# Substitutions in a nanobody against a Runella LytTR-type protein

The target is an HTH LytTR-type domain-containing protein from Runella.

Target sequence: MTPMILFTLTTFESGQYVDFEKVVCITGDGNYSFIHLVDGQKLLVSKCLEQLELRLPPSQFLRIHKRYLINLRFVESIFPKQIKLTDGKVYAVARRRWPSVHSYFKQNSRR

Starting nanobody, numbered sequentially along the chain: QVQLQESGGGLVQAGGSLRLSCTTSGRDGYILALSWFRQAPGEEREFVGAIRTLVVRTYYADSVKGRFTISRDNAKNTFYLQMNSLKTEDTAVYYCAASDRGRDLTSEEEYKYWGQGTQVTVSS

Predicted structure:
């Protein structure tokens, strides 16, 4: 039994179970998205980023760009309009999203 | 710069409970992890537990799991270590620490900011 009793499992496509605790980020490409896992694997799904965002806990995943949905668990560093994840990559925050993303980080960090 | 101040240490009998507080202050930057470490006399400083600031996620050393709980009050810029079922082996100076990185939460090298420490003494 049962990895199916873990509350962190989800499906993005039929027959595909993914532990969202292992998802570093999701990147969009039109009607397709790539799910980036901690082990470096990428899973291609036939759903746009907006559709996948609805399936994930909003307390853990943050939309920072029309093409980037990040898992807050894997944030390594925060720079102006840029976020580095533990995969070593730097992701741009969309200009129009930065004020709200910045405010979210301020509310959850010390000043 | 981020400044940290521990409080709540003291003398307690084995089996008892104690709550440590760490108040954070400072001007700039993002703190991505907060942690507790401890150091007994003659020993190296060791990880006790940590909490991520962007998501509610706690981590504990095996020696304290089930007995210690970390929690946070963002409105007061304070995080806590609730220590239950204390043992004489828990006697140490306890330090709170903060990191602007969210990688290896158990490694003291990842923490840039440290408090002064507070003594916890557990008597038999």
């Amino acid at each position: 039994m049962t990895p199916m009793i873990l509350f962190t499992l989800t499906t993005f496509e039929s027959g595909q179970y993914v532990d969202f605790e292992k998802v570093v980020c999701i990147t969009g490409d039109g009607n397709y998205s790539f799910i980036h896992l901690v082990d470096g694997q990428k899973l291609l799904v036939s759903k746009c980023l907006e559709q996948l965002e609805l399936r994930l806990p909003p307390s853990q995943f943050l939309r920072i760009h029309k093409r980037y949905l990040i898992n807050l668990r894997f944030v390594e560093s925060i720079f102006p309009k840029q976020i580095k994840l533990t995969d070593g990559k730097v992701y741009a925050v969309a200009r129009r999203r930065w004020p709200s993303v910045h405010s979210y980080f301020k509310q959850n960090s010390r000043r | 710069q981020v400044q940290l101040q521990e409080s709540g240490g003291g003398l307690v009998q084995a089996g008892g409970s104690l709550r440590l507080s760490c108040t954070t202050s400072g001007r700039d930057g993002y703190i991505l992890a907060l942690s507790w470490f401890r150091q007994a006399p003659g020993e190296e400083r060791e990880f006790v537990g940590a909490i991520r600031t962007l998501v509610v996620r706690t981590y504990y050393a095996d020696s304290v799991k089930g007995r210690f709980t970390i929690s946070r009050d963002n409105a007061k810029n304070t995080f806590y270590l609730q220590m239950n079922s204390l043992k004489t082996e828990d006697t140490a100076v306890y330090y709170c620490a903060a990191s602007d990185r969210g990688r290896d939460l158990t490694s003291e090298e990842e923490y840039k900011y440290w408090g002064q420490g507070t003594q916890v003494t557990v008597s038999s």

All structures and binding changes here are computed predictions, and none has been measured.

## 1. Tyr30

What does phenylalanine in place of Tyr30, in the binder's CDR1, do? Predicted affinity holds about level, so the starting design remains the running best. Tyrosine lies against target Ile78, His102, Phe105 and Ser109 and hydrogen-bonds to His102. Phenylalanine loses that bond but keeps the packing and adds target Lys106, suggesting that the ring matters more than the hydroxyl.

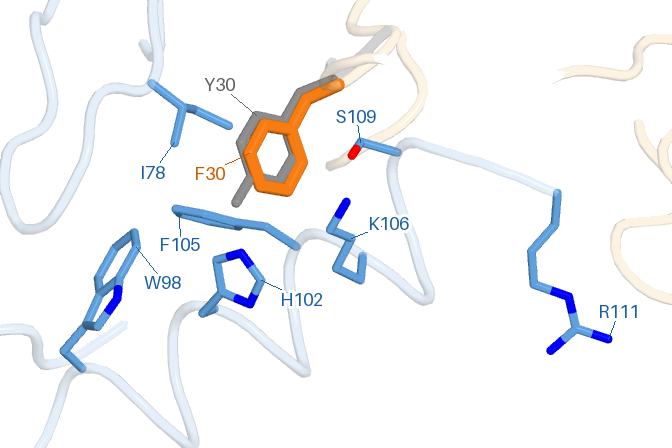
Phenylalanine (orange) in place of Tyr30 (gray), with target residues including Ile78, His102 and Phe105 in blue. Throughout, dashed lines are the polar contacts of just the one model drawn; some don't hold up in repeat predictions, and the text doesn't count them.

## 2. Arg52 and Arg101

What about leucine in place of Arg52 in CDR2 and threonine in place of Arg101 in CDR3? Predicted affinity falls sharply, and the mutant is discarded. Arg52 normally hydrogen-bonds to the backbone of target Arg73, and Arg101 forms a salt bridge with target Glu76. The replacements cannot make those respective bonds, but without a reliable pose the cause remains uncertain.

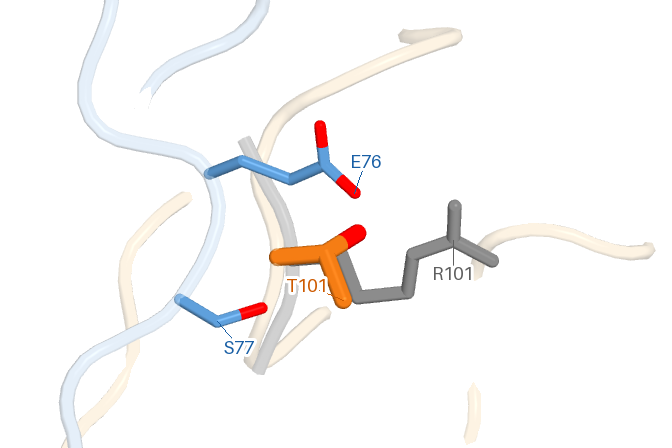
Threonine in place of Arg101, overlaid on the earlier pose near target Glu76 and Ser77.

## 3. Gly102 and Ser107

How does CDR3 respond to alanine in place of Gly102 and arginine in place of Ser107? The modelled interface improves, making this the running best. Binder position 102 keeps its backbone hydrogen bond with target Glu76, position 107 makes no lasting contact either way, and binder Arg52 gains a bond to the backbone of target Val75. Alanine, less flexible than glycine, may steady the loop, though neither substitution is tested alone.

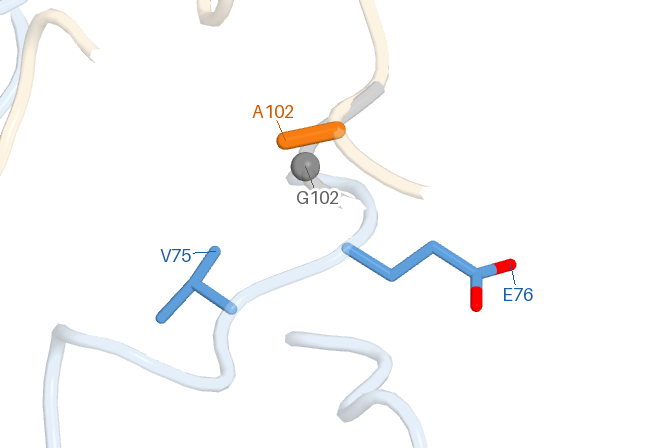
Alanine in place of Gly102, beside target Val75 and Glu76.

## 4. Tyr30, Ile31 and Leu54

What follows from asparagine in place of Tyr30, valine in place of Ile31 and, in CDR2, methionine in place of Leu54? This is a far poorer predicted binder and is dropped. In the running best, Tyr30 and Leu54 both rest on target Phe105, while Ile31 bonds backbone to backbone with target Ser109. The mutant cannot be placed reliably. Trading an aromatic ring for a small polar amide plausibly costs hydrophobic packing, though the other substitutions may contribute.

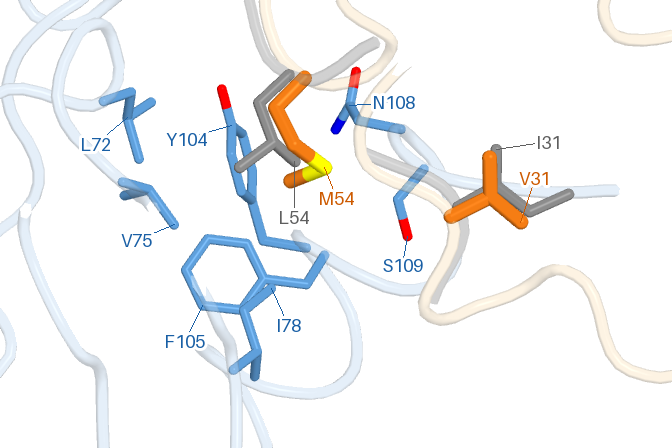
Methionine in place of Leu54 and valine in place of Ile31, overlaid on the earlier pose near target Val75, Phe105 and Ser109.

## 5. Thr53 and Leu54

Does CDR2 accept tyrosine in place of Thr53 and tryptophan in place of Leu54? The calculation strongly disfavors the pair, and neither is kept. Thr53 sits against target Ser109, and Leu54 against target Val75, Phe105 and Asn108. No dependable binding mode emerges with the large rings, perhaps because they crowd this surface.

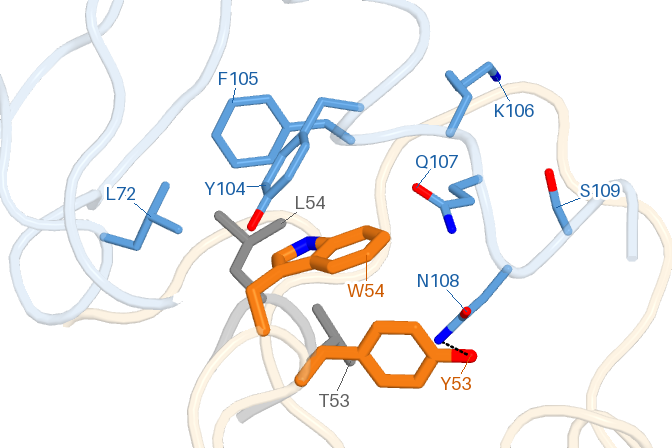
Tryptophan in place of Leu54 and tyrosine in place of Thr53, near target Leu72, Phe105 and Ser109.

## 6. Glu108

Does alanine in place of Glu108, in CDR3, make a difference? The prediction hardly moves, and the running best stands. Neither side chain holds a contact with the target, and new packing between binder Val55 and target Gln60 brings no evident benefit.

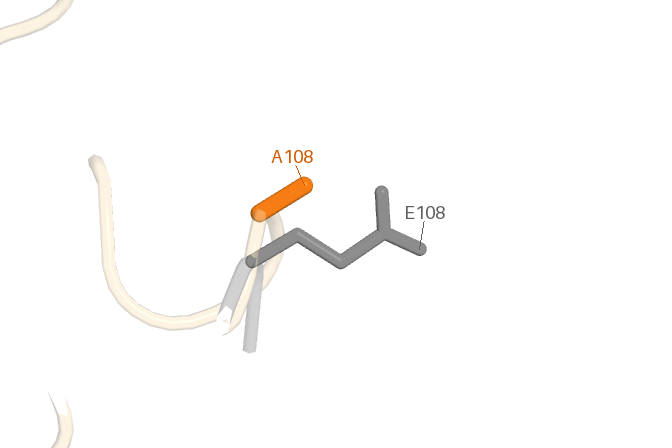
Alanine in place of Glu108, with no target residue close enough to draw.

## 7. Thr53 and Leu54

How do alanine in place of Thr53 and lysine in place of Leu54 fare? They come out far behind in the prediction and are set aside. The mutant has no trustworthy pose. Lysine would bring a charge to the hydrophobic target Val75 and Phe105, and alanine offers less to target Ser109. Together with mutant 5, this suggests that both size and chemistry matter here.

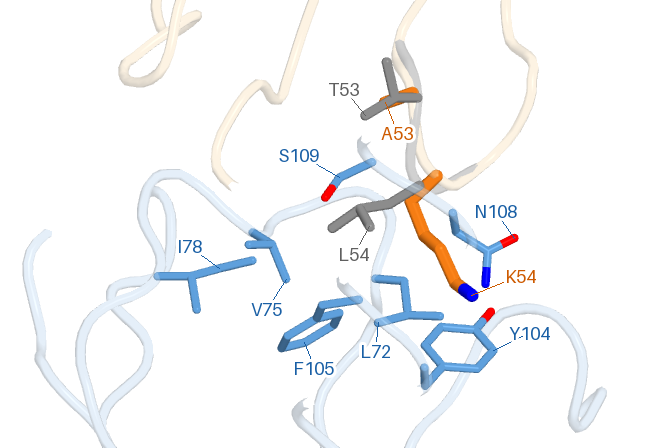
Lysine in place of Leu54 and alanine in place of Thr53, overlaid on the earlier pose near target Val75, Phe105 and Ser109.

## 8. Gly29, Tyr30 and Arg103

What of glutamate in place of Gly29, proline in place of Tyr30 and, in CDR3, tyrosine in place of Arg103? The modelled interface deteriorates severely, so none carries forward. Beforehand, Gly29 grazes target Arg110, Tyr30 covers the patch around target Phe105, and Arg103 leans on target Glu76. The mutant's placement is uncertain. Proline removes the aromatic ring and may distort CDR1, but its effect cannot be separated from the others.

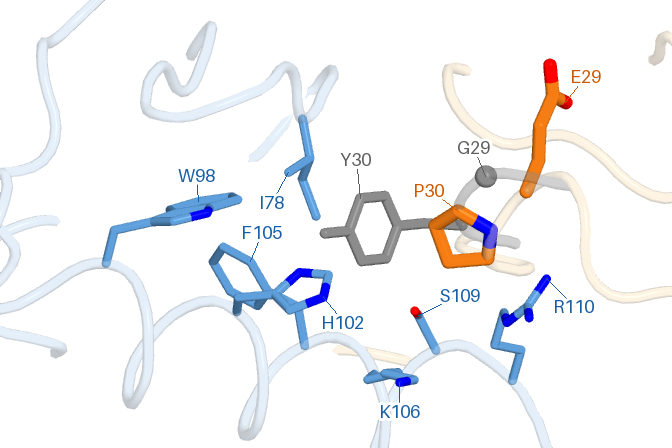
Proline in place of Tyr30 and glutamate in place of Gly29, overlaid on the earlier pose near target His102, Phe105 and Arg110.

## 9. Lys112

What happens with glutamine in place of Lys112, in CDR3? Predicted affinity is essentially unchanged, and lysine stays. Neither residue engages the target consistently, which probably explains why the charge matters so little.

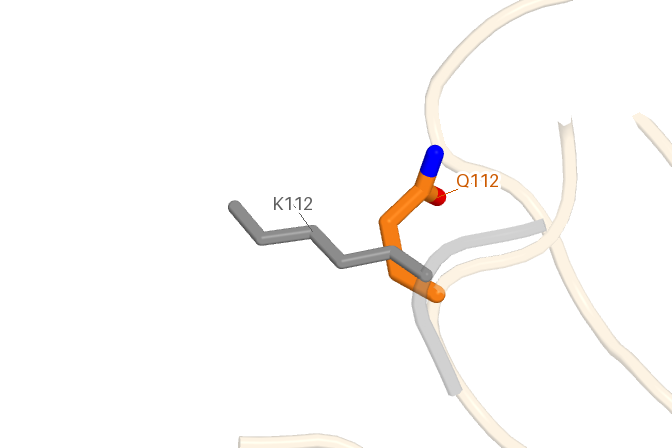
Glutamine in place of Lys112, with no target residue near enough to show.

## 10. Arg101, Ala102 and Asp104

How does CDR3 do with threonine in place of Arg101, glycine in place of Ala102 and serine in place of Asp104? Predicted affinity falls, and the running best is retained. Binder position 101 still brushes target Glu76 and Ser77, 102 keeps its backbone bond, and 104 still lacks a stable contact. However, binder Arg52 loses the bond to target Val75 gained in mutant 3. That fits a steadying role for alanine without proving it.

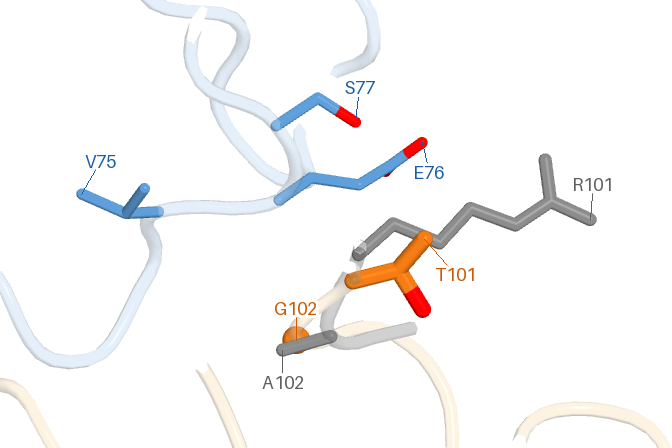
Glycine in place of Ala102 and threonine in place of Arg101, beside target Val75, Glu76 and Ser77.

## 11. Arg27 and Thr53

What comes of glycine in place of Arg27, in CDR1, with aspartate in place of Thr53? The mutant is a poorer predicted binder and is not kept. Glycine removes a like-charge encounter with target Arg110 but also the packing there, and only skims target Arg111. Aspartate makes glancing contact with target Asn108 and Ser109, whereas threonine rests against Ser109. The lost packing may outweigh any electrostatic relief.

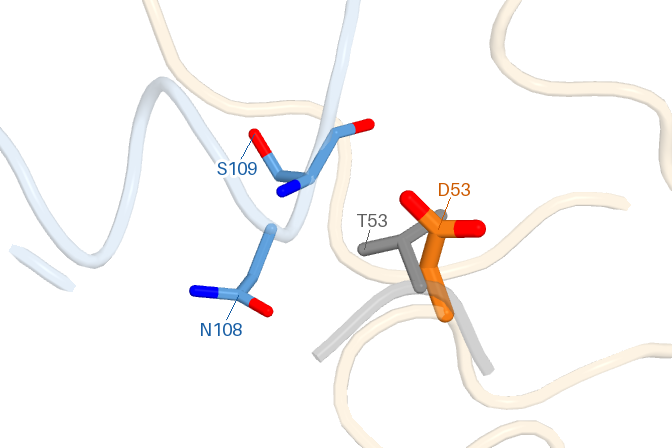
Aspartate in place of Thr53, near target Asn108 and Ser109.

## 12. Gly29, Arg52 and Arg103

Where do glutamine in place of Gly29, leucine in place of Arg52 and tryptophan in place of Arg103 lead? Predicted affinity drops steeply, and all are discarded. In the running best, Arg52 bonds to the backbone of target Leu72, Arg73 and Val75, which leucine's side chain cannot do. Mutant 2 shares this leucine and likewise lacks a convincing pose, though here added bulk near target Arg110 and Glu76 could also hurt.

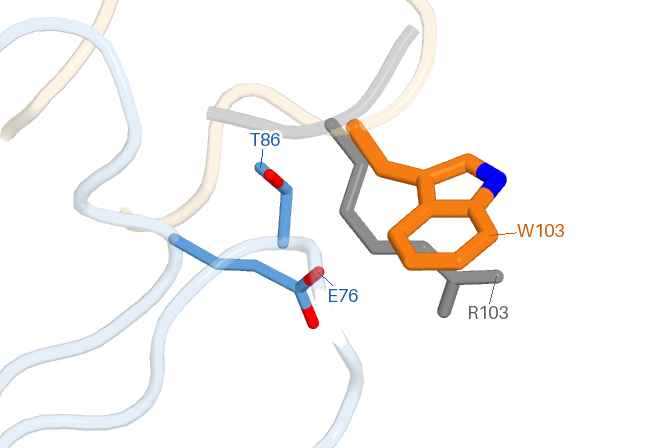
Tryptophan in place of Arg103, overlaid on the earlier pose near target Glu76 and Thr86.

## 13. Arg57

What does isoleucine in place of Arg57 do in CDR2? Predicted affinity rises, and the mutant becomes the running best. Arginine forms a salt bridge with target Glu21 but also sits near the positive target Arg73. Isoleucine gives up the bridge and lies against Arg73. Swapping repulsion for packing is apparently worth more than the salt bridge, a reminder to look at all of a charge's neighbors.

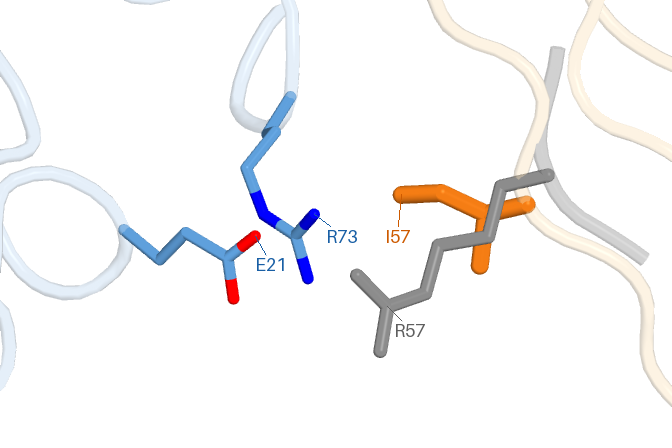
Isoleucine in place of Arg57, with target Glu21 and Arg73.

## 14. Glu108

How does alanine in place of Glu108 behave in this new background? The calculation finds it about neutral, leaving the running best as it is. The position again has no persistent target contact. Binder framework residues Arg72 and Asn77 lose hydrogen bonds to the backbone of target Asn108 and Arg111, respectively, suggesting that those bonds contribute little.

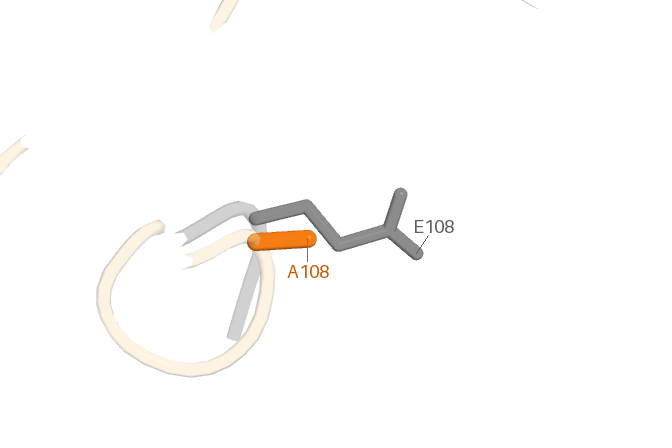
Alanine in place of Glu108, with no target residue within drawing range.

## 15. Val55

What is the effect of asparagine in place of Val55, in CDR2? It comes out behind in the prediction, so valine stays. Valine nestles against target Leu72, while asparagine only grazes target Leu72 and Arg73. A polar amide is probably a poor partner for leucine's hydrocarbon side chain.

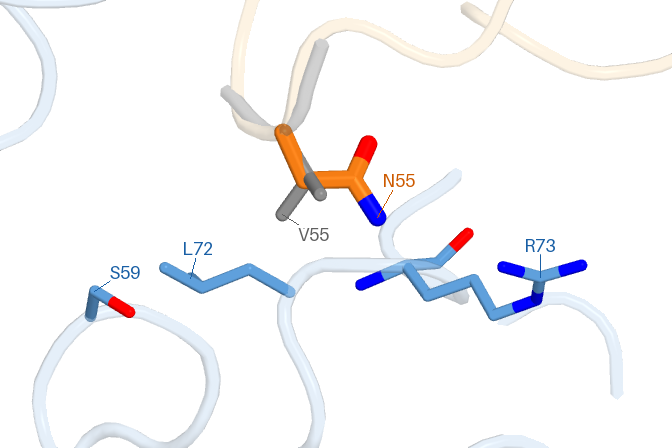
Asparagine in place of Val55, near target Ser59, Leu72 and Arg73.

## 16. Arg52

How does lysine in place of Arg52 compare? It is favored by the calculation and joins the running best. Both side chains hydrogen-bond to the backbone of target Arg73, and binder Asn77 loses its bond to target Arg111, so the contacts do not explain the gain. Unlike the leucine tried earlier, lysine does preserve a long, positive hydrogen-bond donor.

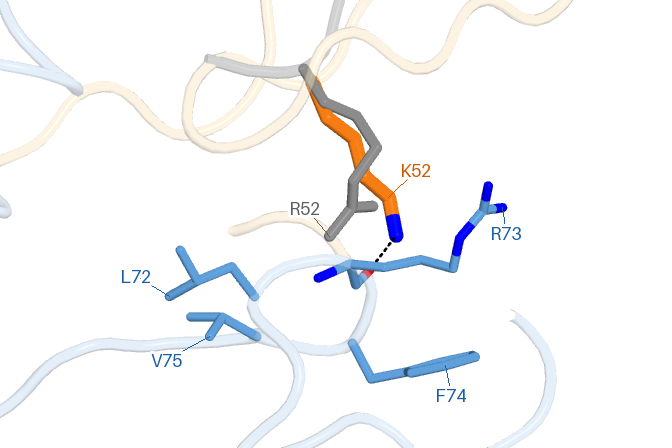
Lysine in place of Arg52, beside target Leu72, Arg73, Phe74 and Val75.

## 17. Tyr30, Val56 and Glu108

What results from tryptophan in place of Tyr30, proline in place of Val56 in CDR2, and alanine in place of Glu108? The mutant comes out ahead in the prediction and becomes the running best. Tryptophan keeps the packing with target Ile78, His102, Phe105 and Lys106, while losing the Ser109 contact and the His102 hydrogen bond. Binder positions 56 and 108 have no regular target contact before or after. Since Ala108 alone is neutral, the larger ring or a stiffer CDR2 is the likelier cause, but neither is isolated.

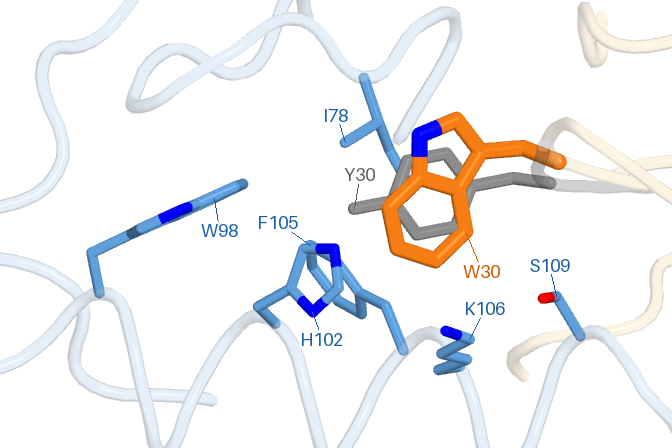
Tryptophan in place of Tyr30, near target Ile78, His102, Phe105 and Lys106.

## What the predictions favor

Mutant 17 is the best design overall, a far better predicted binder than the start, with a confidently modelled interface. It carries Trp30, Lys52, Pro56, Ile57, Ala102, Arg107 and Ala108.

Final sequence: QVQLQESGGGLVQAGGSLRLSCTTSGRDGWILALSWFRQAPGEEREFVGAIKTLVPITYYADSVKGRFTISRDNAKNTFYLQMNSLKTEDTAVYYCAASDRARDLTRAEEYKYWGQGTQVTVSS

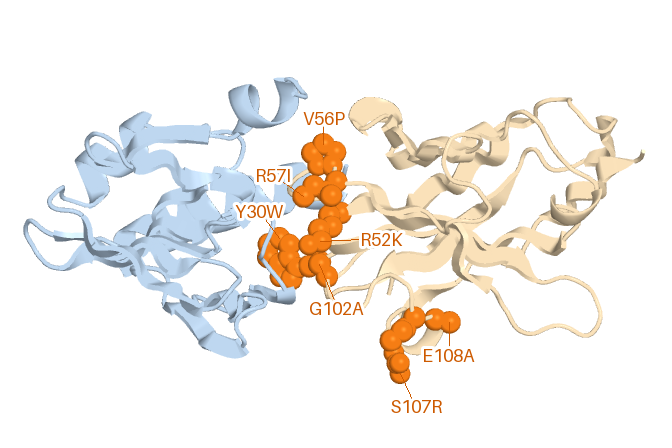
The final complex, with the target pale blue, the binder pale orange and side chains that differ from the start as orange spheres.

The predictions favor an aromatic ring at binder position 30, against target Ile78, His102 and Phe105. In CDR2, they favor a positive donor at 52, preferably lysine, for the backbone of target Arg73, along with valine at 55 for target Leu72 and isoleucine at 57 beside target Arg73. Evidence from combined substitutions also supports keeping binder Thr53 on target Ser109, binder Leu54 on target Val75 and Phe105, and binder Ala102 and Arg103 at target Glu76, where they supply a backbone bond and a salt bridge.

The calculation disfavors asparagine at binder position 55 and arginine at 57. It also strongly disfavors every combination containing a nonaromatic residue at 30, leucine at 52, a replacement for Leu54 or an aromatic ring at 103, although none of those substitutions is tested alone.